Engineer: The target is an Immunity protein 40 domain-containing protein from Gammaproteobacteria, possibly just one domain of it: MTEADLISLFNDKGVFCGSEFIVNRAYCGDFLQASKSAGFAVIGIEGFYLLKDGSLKPNLDEIADFSDIEDVNNFGEYIEACFKAANRFVVNMNSNGESDGYCFTLTDLES

The starting binder is an antibody Fv: VH: QVQLKQSGPGLVQPSQSLSITCTVSGFSFNYNDIHWVRQSPGKGLEWLGVILLSGITNYNTPFTSRLSINKDNSKSQVFFKMNSLQSNDTAIYYCARRGSGPDQGLAYWGQGTLVTVSA VL: DILLTQSPVILSVSPGERVSFSCRASQSIGNKLHWYQQRTNGSPRLLIKYASTLMDGIPSRFSGSGSGTDFTLSINSVESEDIADYYCQQDTPGTVTFGAGTKLELK

A model of the two together, with the target as the first chain:
């Protein structure tokens, strides 16, 4: 499954801004699970407000970077470590966040 | 260890463009959100803008017309360009990155590039 | 835009004294305030994130407190290596703002 295939499963659950897909806050947990199941490591999550004119404004309070996670022996462990950190972030944002949606940065073994 | 290394010219003629490259190292996967901050005696520390992991940029309002930030993830490089420099743009220019996870503070800073705009 | 006002402009103290740096925000920013140290010819160094969380490698004599609009950085016993400028910074949505700084010097 490619990243494009993964995003297509969420077509009605987010918006594009240029080439970037922003997942609606209500579906970020589902998107995170689907990303892991498709073999992607989630290395970053970035929050955005969707403005009335359709443009995006970054929410600098709701940005996380997991790309520097260490002490893993293989990519499968890296996927799992990133998922655990990302899941804690998403659960917290579902309860306490203000962003309208989130951009997920993914990587795979072939990237 | 995470390092940000800056390169670019230090002396710029009036009305010319400034270009600085920030190279990030010390990660297994080199994806970077990079902030740019300058420091001058008259204005202190001044945030210029950011390029996010996604490549989306956000510029401080006074600089939107002359600032361009781009990146090359395969080289772990971020490219800062500012046009139409004048003498009051003389400053030390820094690239900076936040820490791991949901960290909001700018934990990693480049060494700075002193930019002098000749009179 | 949120304004950060640091006071005083200069702190002059003797070695071993306790000092406090003030940062006031023009509107509430919760705990989303960060403190930096900058020595002469050095880059800024993150000391404290989220008002009170001490960064790894920062001496325990440094501490931060406050929330809302009033924030304080403290050094409980100043050492000569603490001579530097100190800045507060906020990053509530969409912008990053720094205070003008407080210079710490020894008498």
């Amino acid at each position: 499954m490619t990243e494009a295939d993964l995003i297509s499963l969420f077509n009605d659950k987010g918006v594009f801004c240029g080439s970037e897909f922003i997942v609606n806050r209500a579906y970020c947990g589902d998107f995170l699970q689907a990303s892991k199941s498709a073999g992607f490591a989630v290395i970053g999550i970035e929050g955005f407000y969707l403005l009335k004119d359709g443009s995006l404004k970054p929410n600098l309070d709701e940005i996380a970077d997991f790309s520097d996670i260490e002490d893993v022996n293989n990519f499968g462990e890296y996927i799992e470590a990133c998922f655990k950190a990302a899941n804690r972030f998403v659960v917290n944002m579902n309860s306490n966040g203000e962003s309208d949606g989130y951009c997920f940065t993914l990587t795979d073994l072939e990237s | 260890q995470v390092q940000l290394k800056q390169s670019g010219p230090g002396l710029v003629q009036p009305s010319q463009s400034l270009s600085i490259t920030c190279t990030v190292s010390g990660f297994s996967f080199n994806y970077n959100d990079i902030h740019w901050v300058r420091q001058s005696p008259g204005k202190g520390l001044e945030w210029l803008g950011v390029i996010l992991l996604s490549g989306i940029t956000n510029y401080n309002t006074p600089f939107t017309s002359r600032l361009s930030i781009n990146k090359d993830n395969s080289k772990s490089q971020v490219f800062f360009k500012m046009n139409s420099l004048q003498s009051n743009d003389t400053a030390i220019y820094y690239c900076a990155r936040r820490g791991s996870g949901p960290d909001q503070g700018l934990a990693y800073w480049g060494q700075g590039t002193l930019v002098t705009v000749s009179a | 835009d949120i304004l950060l006002t640091q006071s005083p402009v200069i702190l002059s103290v003797s070695p071993g004294e306790r000092v406090s740096f003030s940062c006031r925000a023009s509107q509430s920013i919760g705990n989303k305030l960060h403190w930096y140290q900058q020595r002469t010819n050095g880059s800024p160094r993150l000391l404290i994130k989220y008002a009170s969380t001490l960064m790894d490698g920062i001496p325990s004599r440094f501490s931060g407190s406050g929330s809302g609009t009033d924030f304080t950085l403290s050094i409980n016993s100043v050492e000569s290596e603490d001579i530097a400028d100190y800045y507060c910074q906020q990053d509530t949505p969409g912008t990053v703002t720094f205070g003008a700084g407080t210079k710490l010097e020894l008498k």

What does the site look like?

Analyst: Strands carry acidic Glu20, Glu46 and Asp65 among hydrophobic Ile43, Phe48, Pro58 and Ile63. Loops add Leu60, Asp61, Asp68 and Asp71, and helices add Phe75, Tyr78 and Phe89. H: and L: mark the binder's heavy and light chains, each numbered sequentially; unprefixed residues are the target's. The parent is the best design so far. All structures and binding effects here are computed, not measured.

Engineer: After H:p.Leu53Arg with H:p.Arg98Glu, does binding go down?

Analyst: Yes, the prediction falls sharply. In the parent, H:Leu53 in CDR-H2 rests on Asp65 and hydrogen-bonds to Glu46 through its backbone, while H:Arg98 in CDR-H3 lies against Ile63. The mutant has no reliable modelled pose. Glutamate may be unwelcome near so many acids, but either change could be responsible.

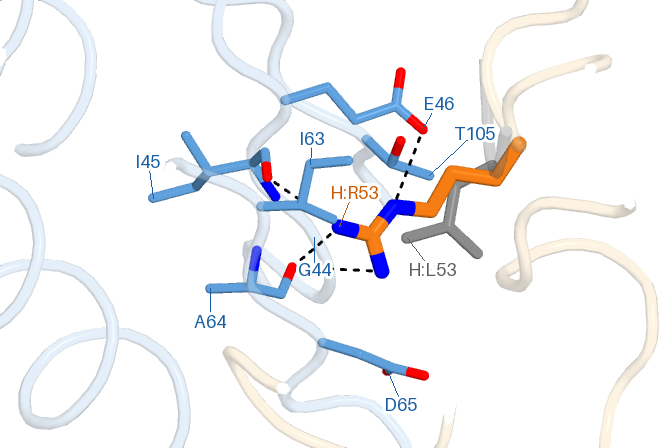
H:p.Leu53Arg near Glu46, Asp65 and Thr105, with the old side chain gray, the new one orange and target residues blue. Only one of the repeated predictions is pictured each time, with dashes for its possible hydrogen bonds; some don't hold up in repeat predictions, and the text doesn't count them.

Engineer: Claim: H:p.Leu52Phe binds better than the parent. Agree or disagree?

Analyst: Disagree; it is predicted to bind far worse. H:Leu52 in CDR-H2 nestles against Glu46, Phe48 and Pro58. With phenylalanine the pose is uncertain, so I can only infer that the rigid ring fits this spot poorly.

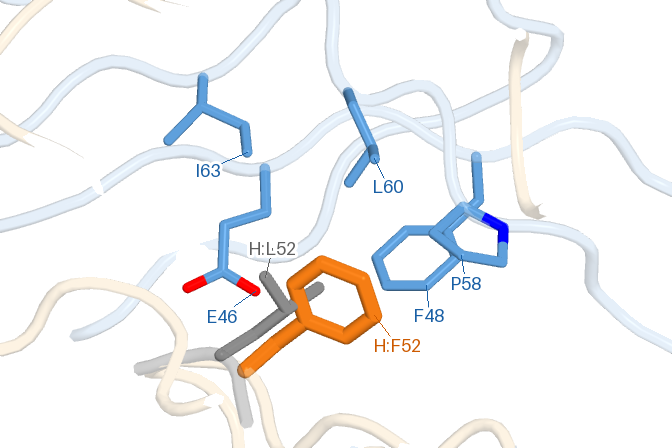
H:p.Leu52Phe near Glu46, Phe48 and Pro58.

Engineer: Does H:p.Leu52Ala leave binding intact?

Analyst: No, predicted binding is badly impaired, again without a trustworthy pose. Alanine probably cannot fill the space leucine occupies against Phe48 and Pro58. Since larger and smaller both lose, size and shape seem to matter here.

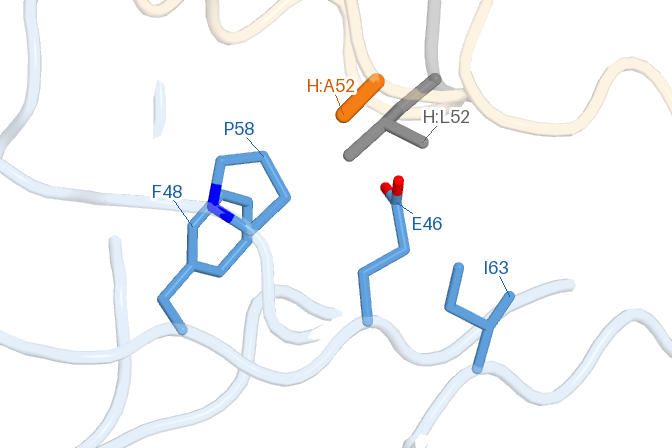
H:p.Leu52Ala near Glu46, Phe48 and Pro58.

Engineer: Does binding drop with H:p.Leu53Thr and H:p.Ile56Thr?

Analyst: Yes, it is predicted to drop. H:Leu53 covers Asp65, and H:Ile56, also in CDR-H2, covers Glu20 and Phe48. Smaller, more polar threonines plausibly bury less surface, but the mutant's placement is unclear and neither change is isolated.

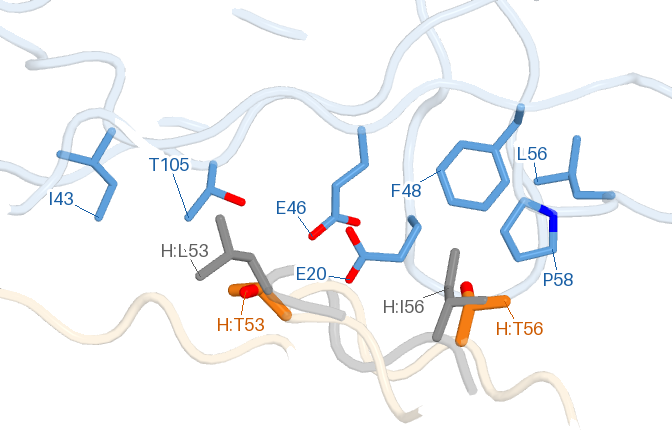
H:p.Leu53Thr and H:p.Ile56Thr near Glu20, Glu46 and Phe48.

Engineer: Claim: H:p.Phe29Arg with L:p.Pro93Ala beats the parent. Agree?

Analyst: Agree, it is predicted to bind far better. H:Phe29 in CDR-H1 leans on Phe75 and Tyr78. Arginine keeps the Tyr78 contact and adds a hydrogen bond to it, a salt bridge to Asp71 and a backbone hydrogen bond to Ser67. Its long stem and charged tip suit an aromatic patch bordered by an acid. In CDR-L3, L:Pro93 touches Tyr49, whereas alanine only grazes Asp61. Elsewhere, H:Ser28 bonds to the Ile69 backbone and H:Gln104 gains a bond to Asp61. The credit belongs to the pair, and both carry forward.

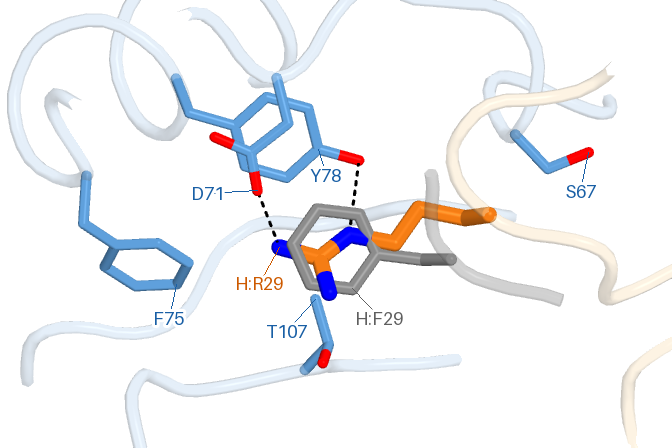
H:p.Phe29Arg near Ser67, Asp71, Phe75 and Tyr78.

Engineer: Do H:p.Phe27Leu and H:p.Leu53Phe leave binding intact?

Analyst: Yes, essentially untouched in the prediction. At H:27 in CDR-H1, leucine meets Asp68 as phenylalanine does. H:Phe53 keeps the Glu46 backbone bond and the Thr105 contact but leaves Asp65, which H:Tyr31 now reaches while also bonding to Glu46. These hydrophobic swaps seem tolerated together. The parent stays.

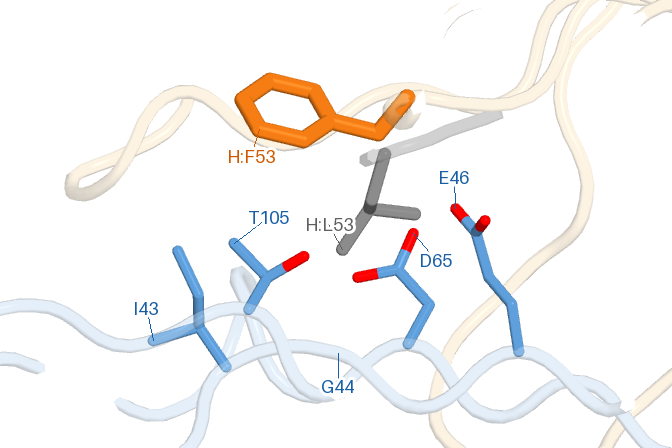
H:p.Leu53Phe near Glu46, Asp65 and Thr105.

Engineer: With H:p.Arg29Lys and H:p.Gln104Arg, is binding lower?

Analyst: Yes, predicted binding is lower. Lysine keeps the Asp71 salt bridge but loses the hydrogen bonds to Ser67 and Tyr78. In CDR-H3, H:Gln104 hydrogen-bonds to Asp61 and the Leu60 backbone. Arginine there forms a salt bridge with Asp61, but L:Lys32 loses its own, and H:Leu52 slips off Phe48. Positive charge alone appears insufficient, though either change may cause the loss.

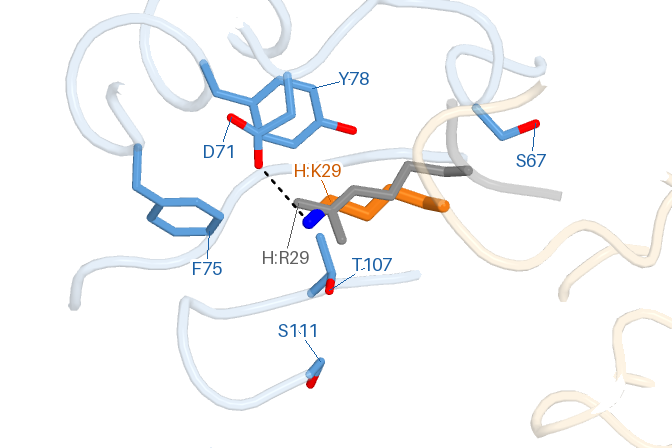
H:p.Arg29Lys near Ser67, Asp71 and Tyr78.

Engineer: Claim: H:p.Ser28Pro with L:p.Ala93Gly is the better binder. Agree or disagree?

Analyst: Agree, it is modelled to bind better. Proline trades serine's bond to the Ile69 backbone for packing against Asp68 and Glu70, and may stiffen CDR-H1. L:Gly93 only brushes Lys57 and Asp61, but could let CDR-L3 bend more freely. H:Gln104 also gains a bond to the Asp61 backbone. I cannot divide the gain between the changes; both join the parent.

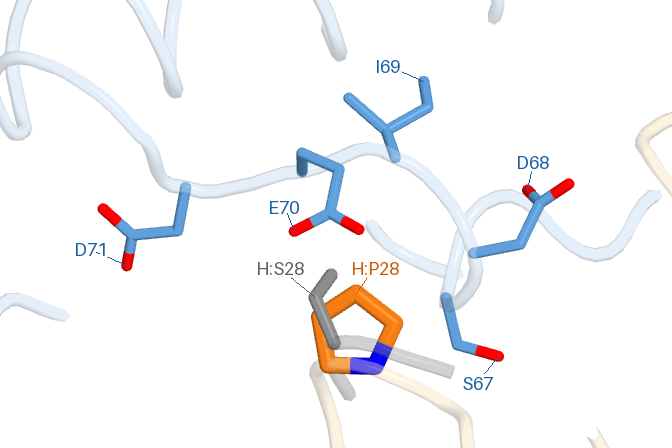
H:p.Ser28Pro near Asp68, Ile69 and Glu70.

Engineer: Does binding survive L:p.Asp91Arg?

Analyst: Yes, and it is predicted to improve. L:Asp91 in CDR-L3 sits close to Asp61, acid facing acid. Arginine removes that pairing and lies against Leu60, while neighbouring L:Thr92 gains a hydrogen bond to Asp61. This single change earns the credit, probably through relieved repulsion and added packing. It carries forward.

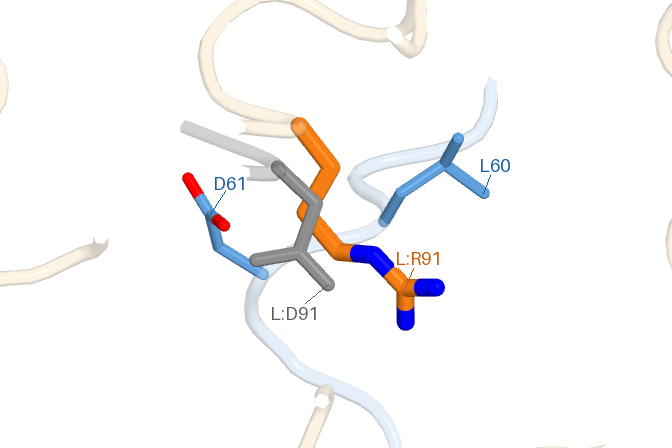
L:p.Asp91Arg near Leu60 and Asp61.

Engineer: Do H:p.Leu52Tyr and H:p.Arg98Lys reduce binding?

Analyst: Yes, steeply, according to the prediction. Tyrosine extends leucine's contacts with Glu46 and Pro58 to Phe48, Leu60 and Ile63, and lysine still meets Ile63. Yet H:Ser54 comes away from Glu20, H:Tyr31 from Thr105 and H:Ser100 from Asp68. The ring may displace its neighbours, consistent with the phenylalanine result, although lysine could contribute.

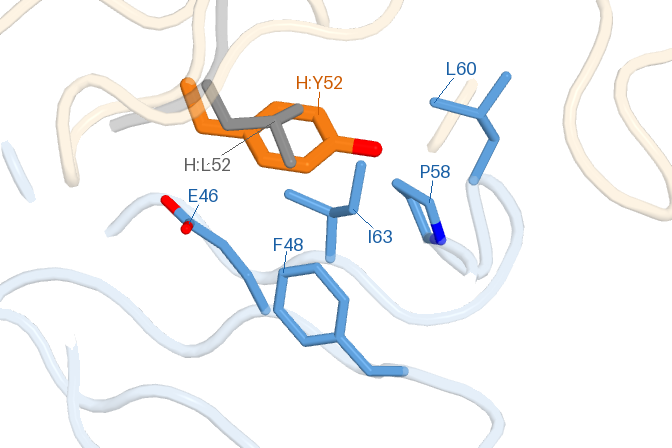
H:p.Leu52Tyr near Phe48, Pro58, Leu60 and Ile63.

Engineer: Claim: H:p.Leu53Arg with H:p.Gln104Thr improves on the parent. Agree?

Analyst: Disagree; expected binding is far worse. H:Arg53 retains the backbone bond to Glu46 but shifts from Glu46 and Asp65 onto Thr105, forming no salt bridge. H:Thr104 scarcely reaches Asp61 and loses glutamine's bond to the Ile63 backbone. H:Ile56 also leaves Glu20. Both mutants with H:Arg53 fare badly, suggesting that this spot prefers a hydrophobic residue, but each has a second change.

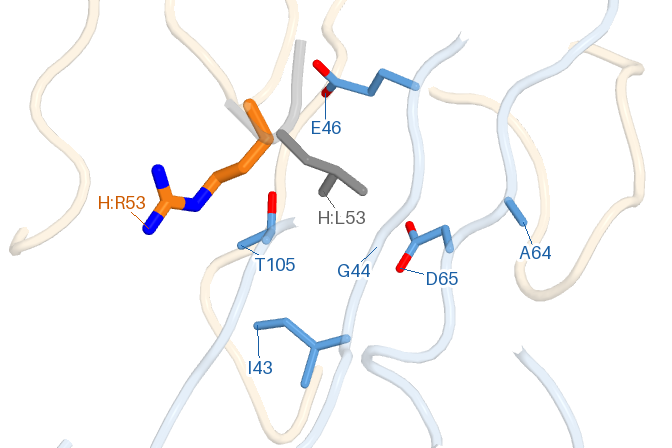
H:p.Leu53Arg near Glu46, Asp65 and Thr105.

Engineer: Is binding preserved with H:p.Pro28Val and H:p.Gly101Asp?

Analyst: Yes, the prediction hardly moves. Valine keeps proline's contacts with Asp68 and Glu70 and adds a backbone bond to Ser67. In CDR-H3, aspartate gives up glycine's backbone bond to Asp65 and finds no lasting partner. A gain and a loss may cancel. Neither change is kept.

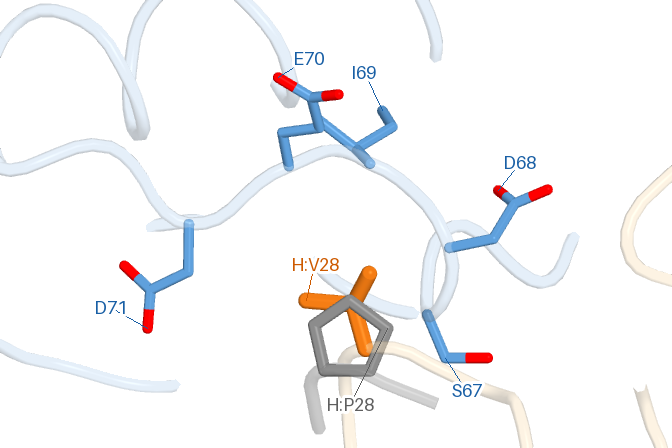
H:p.Pro28Val near Ser67, Asp68 and Glu70.

Engineer: After H:p.Phe27Trp, does binding go down?

Analyst: No, it is predicted to stay level. Tryptophan keeps the Asp68 contact and adds packing and a hydrogen bond with Ser67, without evident benefit. Meanwhile, acidic H:Asp33 merely exchanges one like-charged neighbour, Asp65, for another, Glu46. The parent keeps phenylalanine.

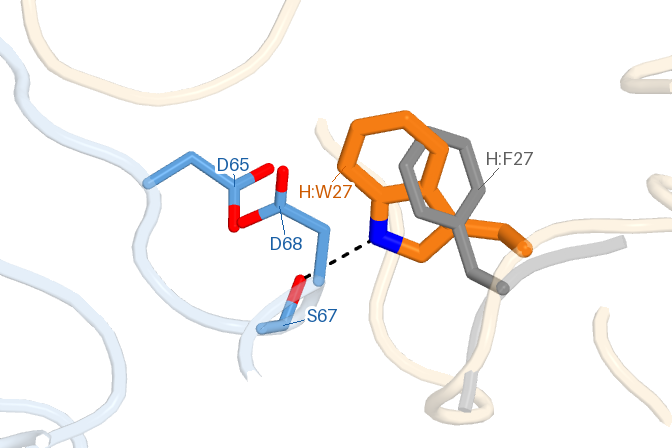
H:p.Phe27Trp near Ser67 and Asp68.

Engineer: Claim: H:p.Asp33Ile with H:p.Ser100Phe binds better. Agree or disagree?

Analyst: Agree, computed binding improves. In CDR-H1, isoleucine replaces the acid facing Asp65 with a neutral side chain that rests on it. In CDR-H3, phenylalanine loses serine's hydrogen bond to Asp68 but still lies against it. H:Leu52 regains Phe48, while H:Gln104 lets go of Asp61 and Ile63. Less repulsion and more buried surface are plausible reasons, with neither change isolated. Both enter the parent.

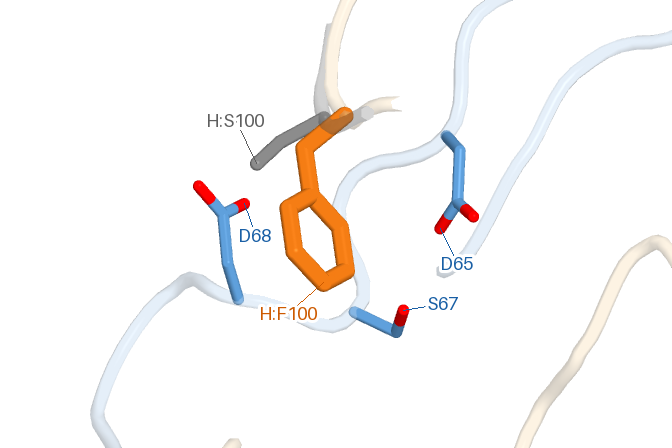
H:p.Ser100Phe near Asp65, Ser67 and Asp68.

Engineer: Does H:p.Tyr31Ile leave binding intact?

Analyst: Yes, predicted binding is about the same. H:Tyr31 in CDR-H1 sits on Ile43 and Thr105. The shorter isoleucine only skims them, and H:Ile33 loses its contact with Asp65. That packing seems dispensable, but with nothing gained, tyrosine stays.

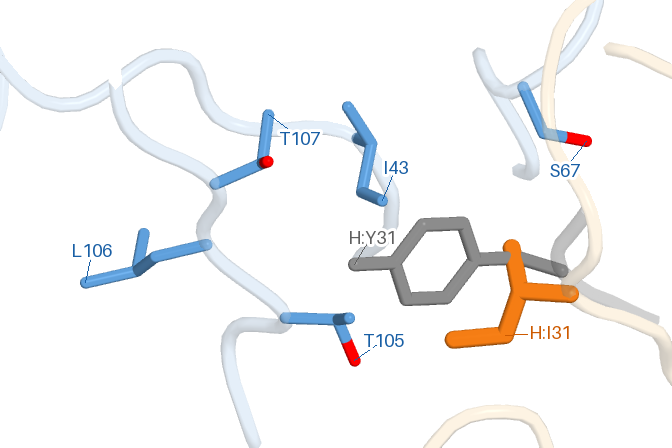
H:p.Tyr31Ile near Ile43, Ser67 and Thr105.

Engineer: Does L:p.Gly94Ala weaken binding?

Analyst: No, it holds steady in the prediction. This CDR-L3 glycine lightly touches Pro58 and Leu60, whereas alanine's methyl meets Lys57. L:Gly93 switches its backbone bond from Lys57 to Leu60, and H:Leu52 loses Pro58. It looks like an even trade, and the parent stands.

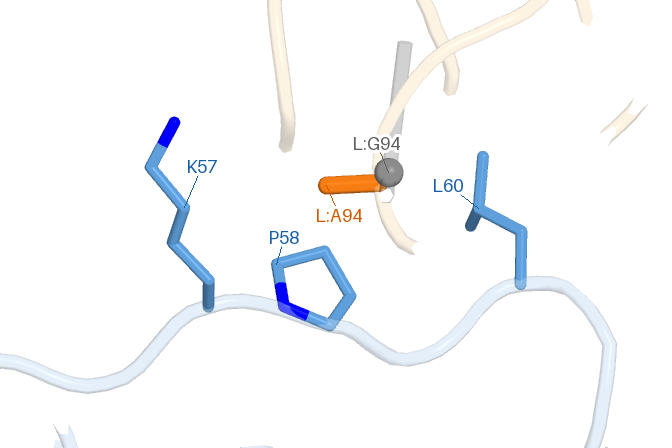
L:p.Gly94Ala near Lys57, Pro58 and Leu60.

Engineer: Claim: H:p.Tyr31Lys with L:p.Gly93Asp outperforms the parent. Agree?

Analyst: Disagree; they are predicted to be about equal. Lysine keeps Ile43 but not Thr105. Aspartate loses glycine's backbone bond to Lys57 and hardly touches that residue, despite the opposite charge. Neither new charge finds a salt bridge, and neither change is adopted.

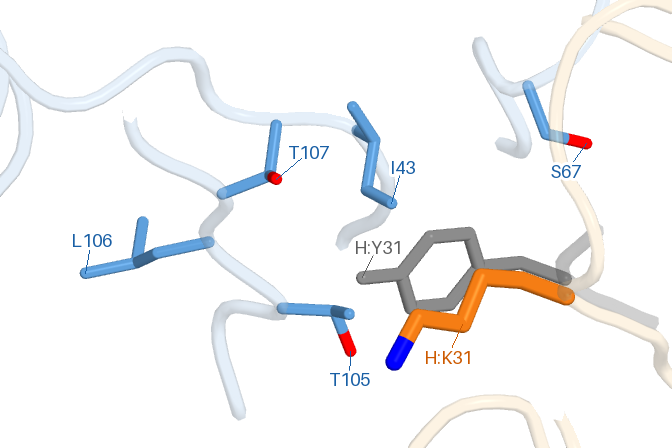
H:p.Tyr31Lys near Ile43 and Thr105.

Engineer: Does binding hold with H:p.Asp103Ile?

Analyst: Yes, it is essentially unchanged in the model. H:Asp103 in CDR-H3 has only glancing contact with Asp61 and Ile63, and isoleucine just brushes Ile63. This acid is probably too peripheral for its removal to matter, so it stays.

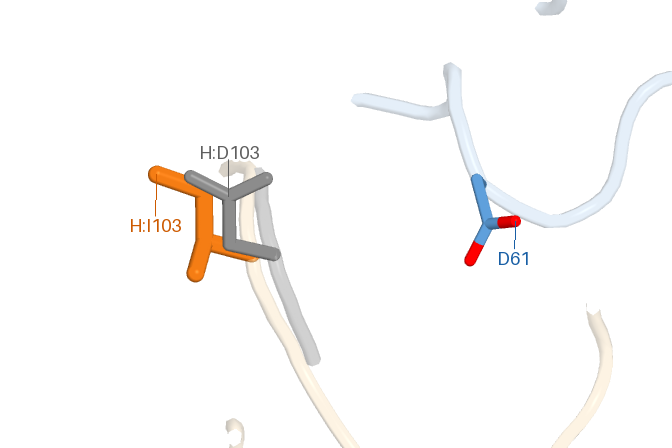
H:p.Asp103Ile near Asp61.

Engineer: Which design is best overall?

Analyst: The standing parent, which differs from the start by H:p.Ser28Pro, H:p.Phe29Arg, H:p.Asp33Ile, H:p.Ser100Phe, L:p.Asp91Arg and L:p.Pro93Gly. It is predicted to bind far better than the start, with a confidently modelled interface.

Its sequence is: VH: QVQLKQSGPGLVQPSQSLSITCTVSGFPRNYNIIHWVRQSPGKGLEWLGVILLSGITNYNTPFTSRLSINKDNSKSQVFFKMNSLQSNDTAIYYCARRGFGPDQGLAYWGQGTLVTVSA VL: DILLTQSPVILSVSPGERVSFSCRASQSIGNKLHWYQQRTNGSPRLLIKYASTLMDGIPSRFSGSGSGTDFTLSINSVESEDIADYYCQQRTGGTVTFGAGTKLELK

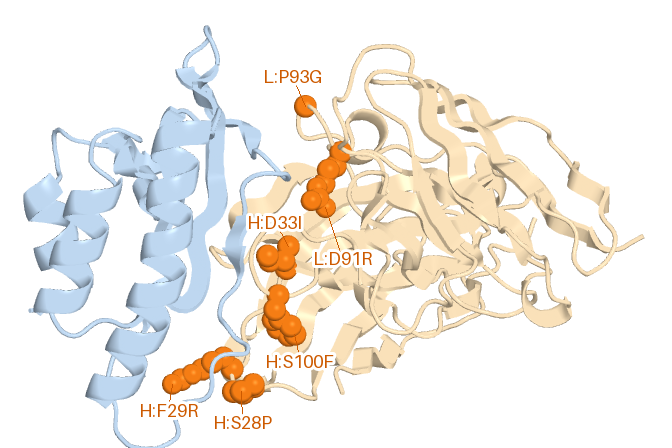
The whole final complex, with the target pale blue, the binder pale orange and side chains that differ from the start as orange spheres.

Engineer: What does this target want from a binder?

Analyst: The predictions favor a closely fitted hydrophobic CDR-H2 with well-placed arginines around it. Leucine at H:52 is the clearest preference, against Glu46, Phe48 and Pro58. They also favor keeping hydrophobic residues at H:53 and H:56, with H:Ser54 hydrogen-bonding to Glu46.

In the final model, H:Arg29 engages Ser67, Asp71 and Tyr78, H:Arg97 pairs with Asp65, and L:Arg91 reaches Leu60 and Asp61. H:Pro28 and H:Phe100 cover Asp68, H:Ile33 replaces an acid beside Asp65, and L:Gly93 offers its backbone to Lys57. Most of these preferences come from paired changes or from contacts alone, so they are less certain than those at H:52 and L:91. Positions H:27, H:31, H:103 and L:94 tolerate the substitutions tried.

The predictions argue against acids directly facing Asp61 or Asp65, against rings or alanine at H:52 and, more tentatively, against arginine or threonine at H:53. Even on this acidic surface, they favor added positive charge only where the side chain also fits.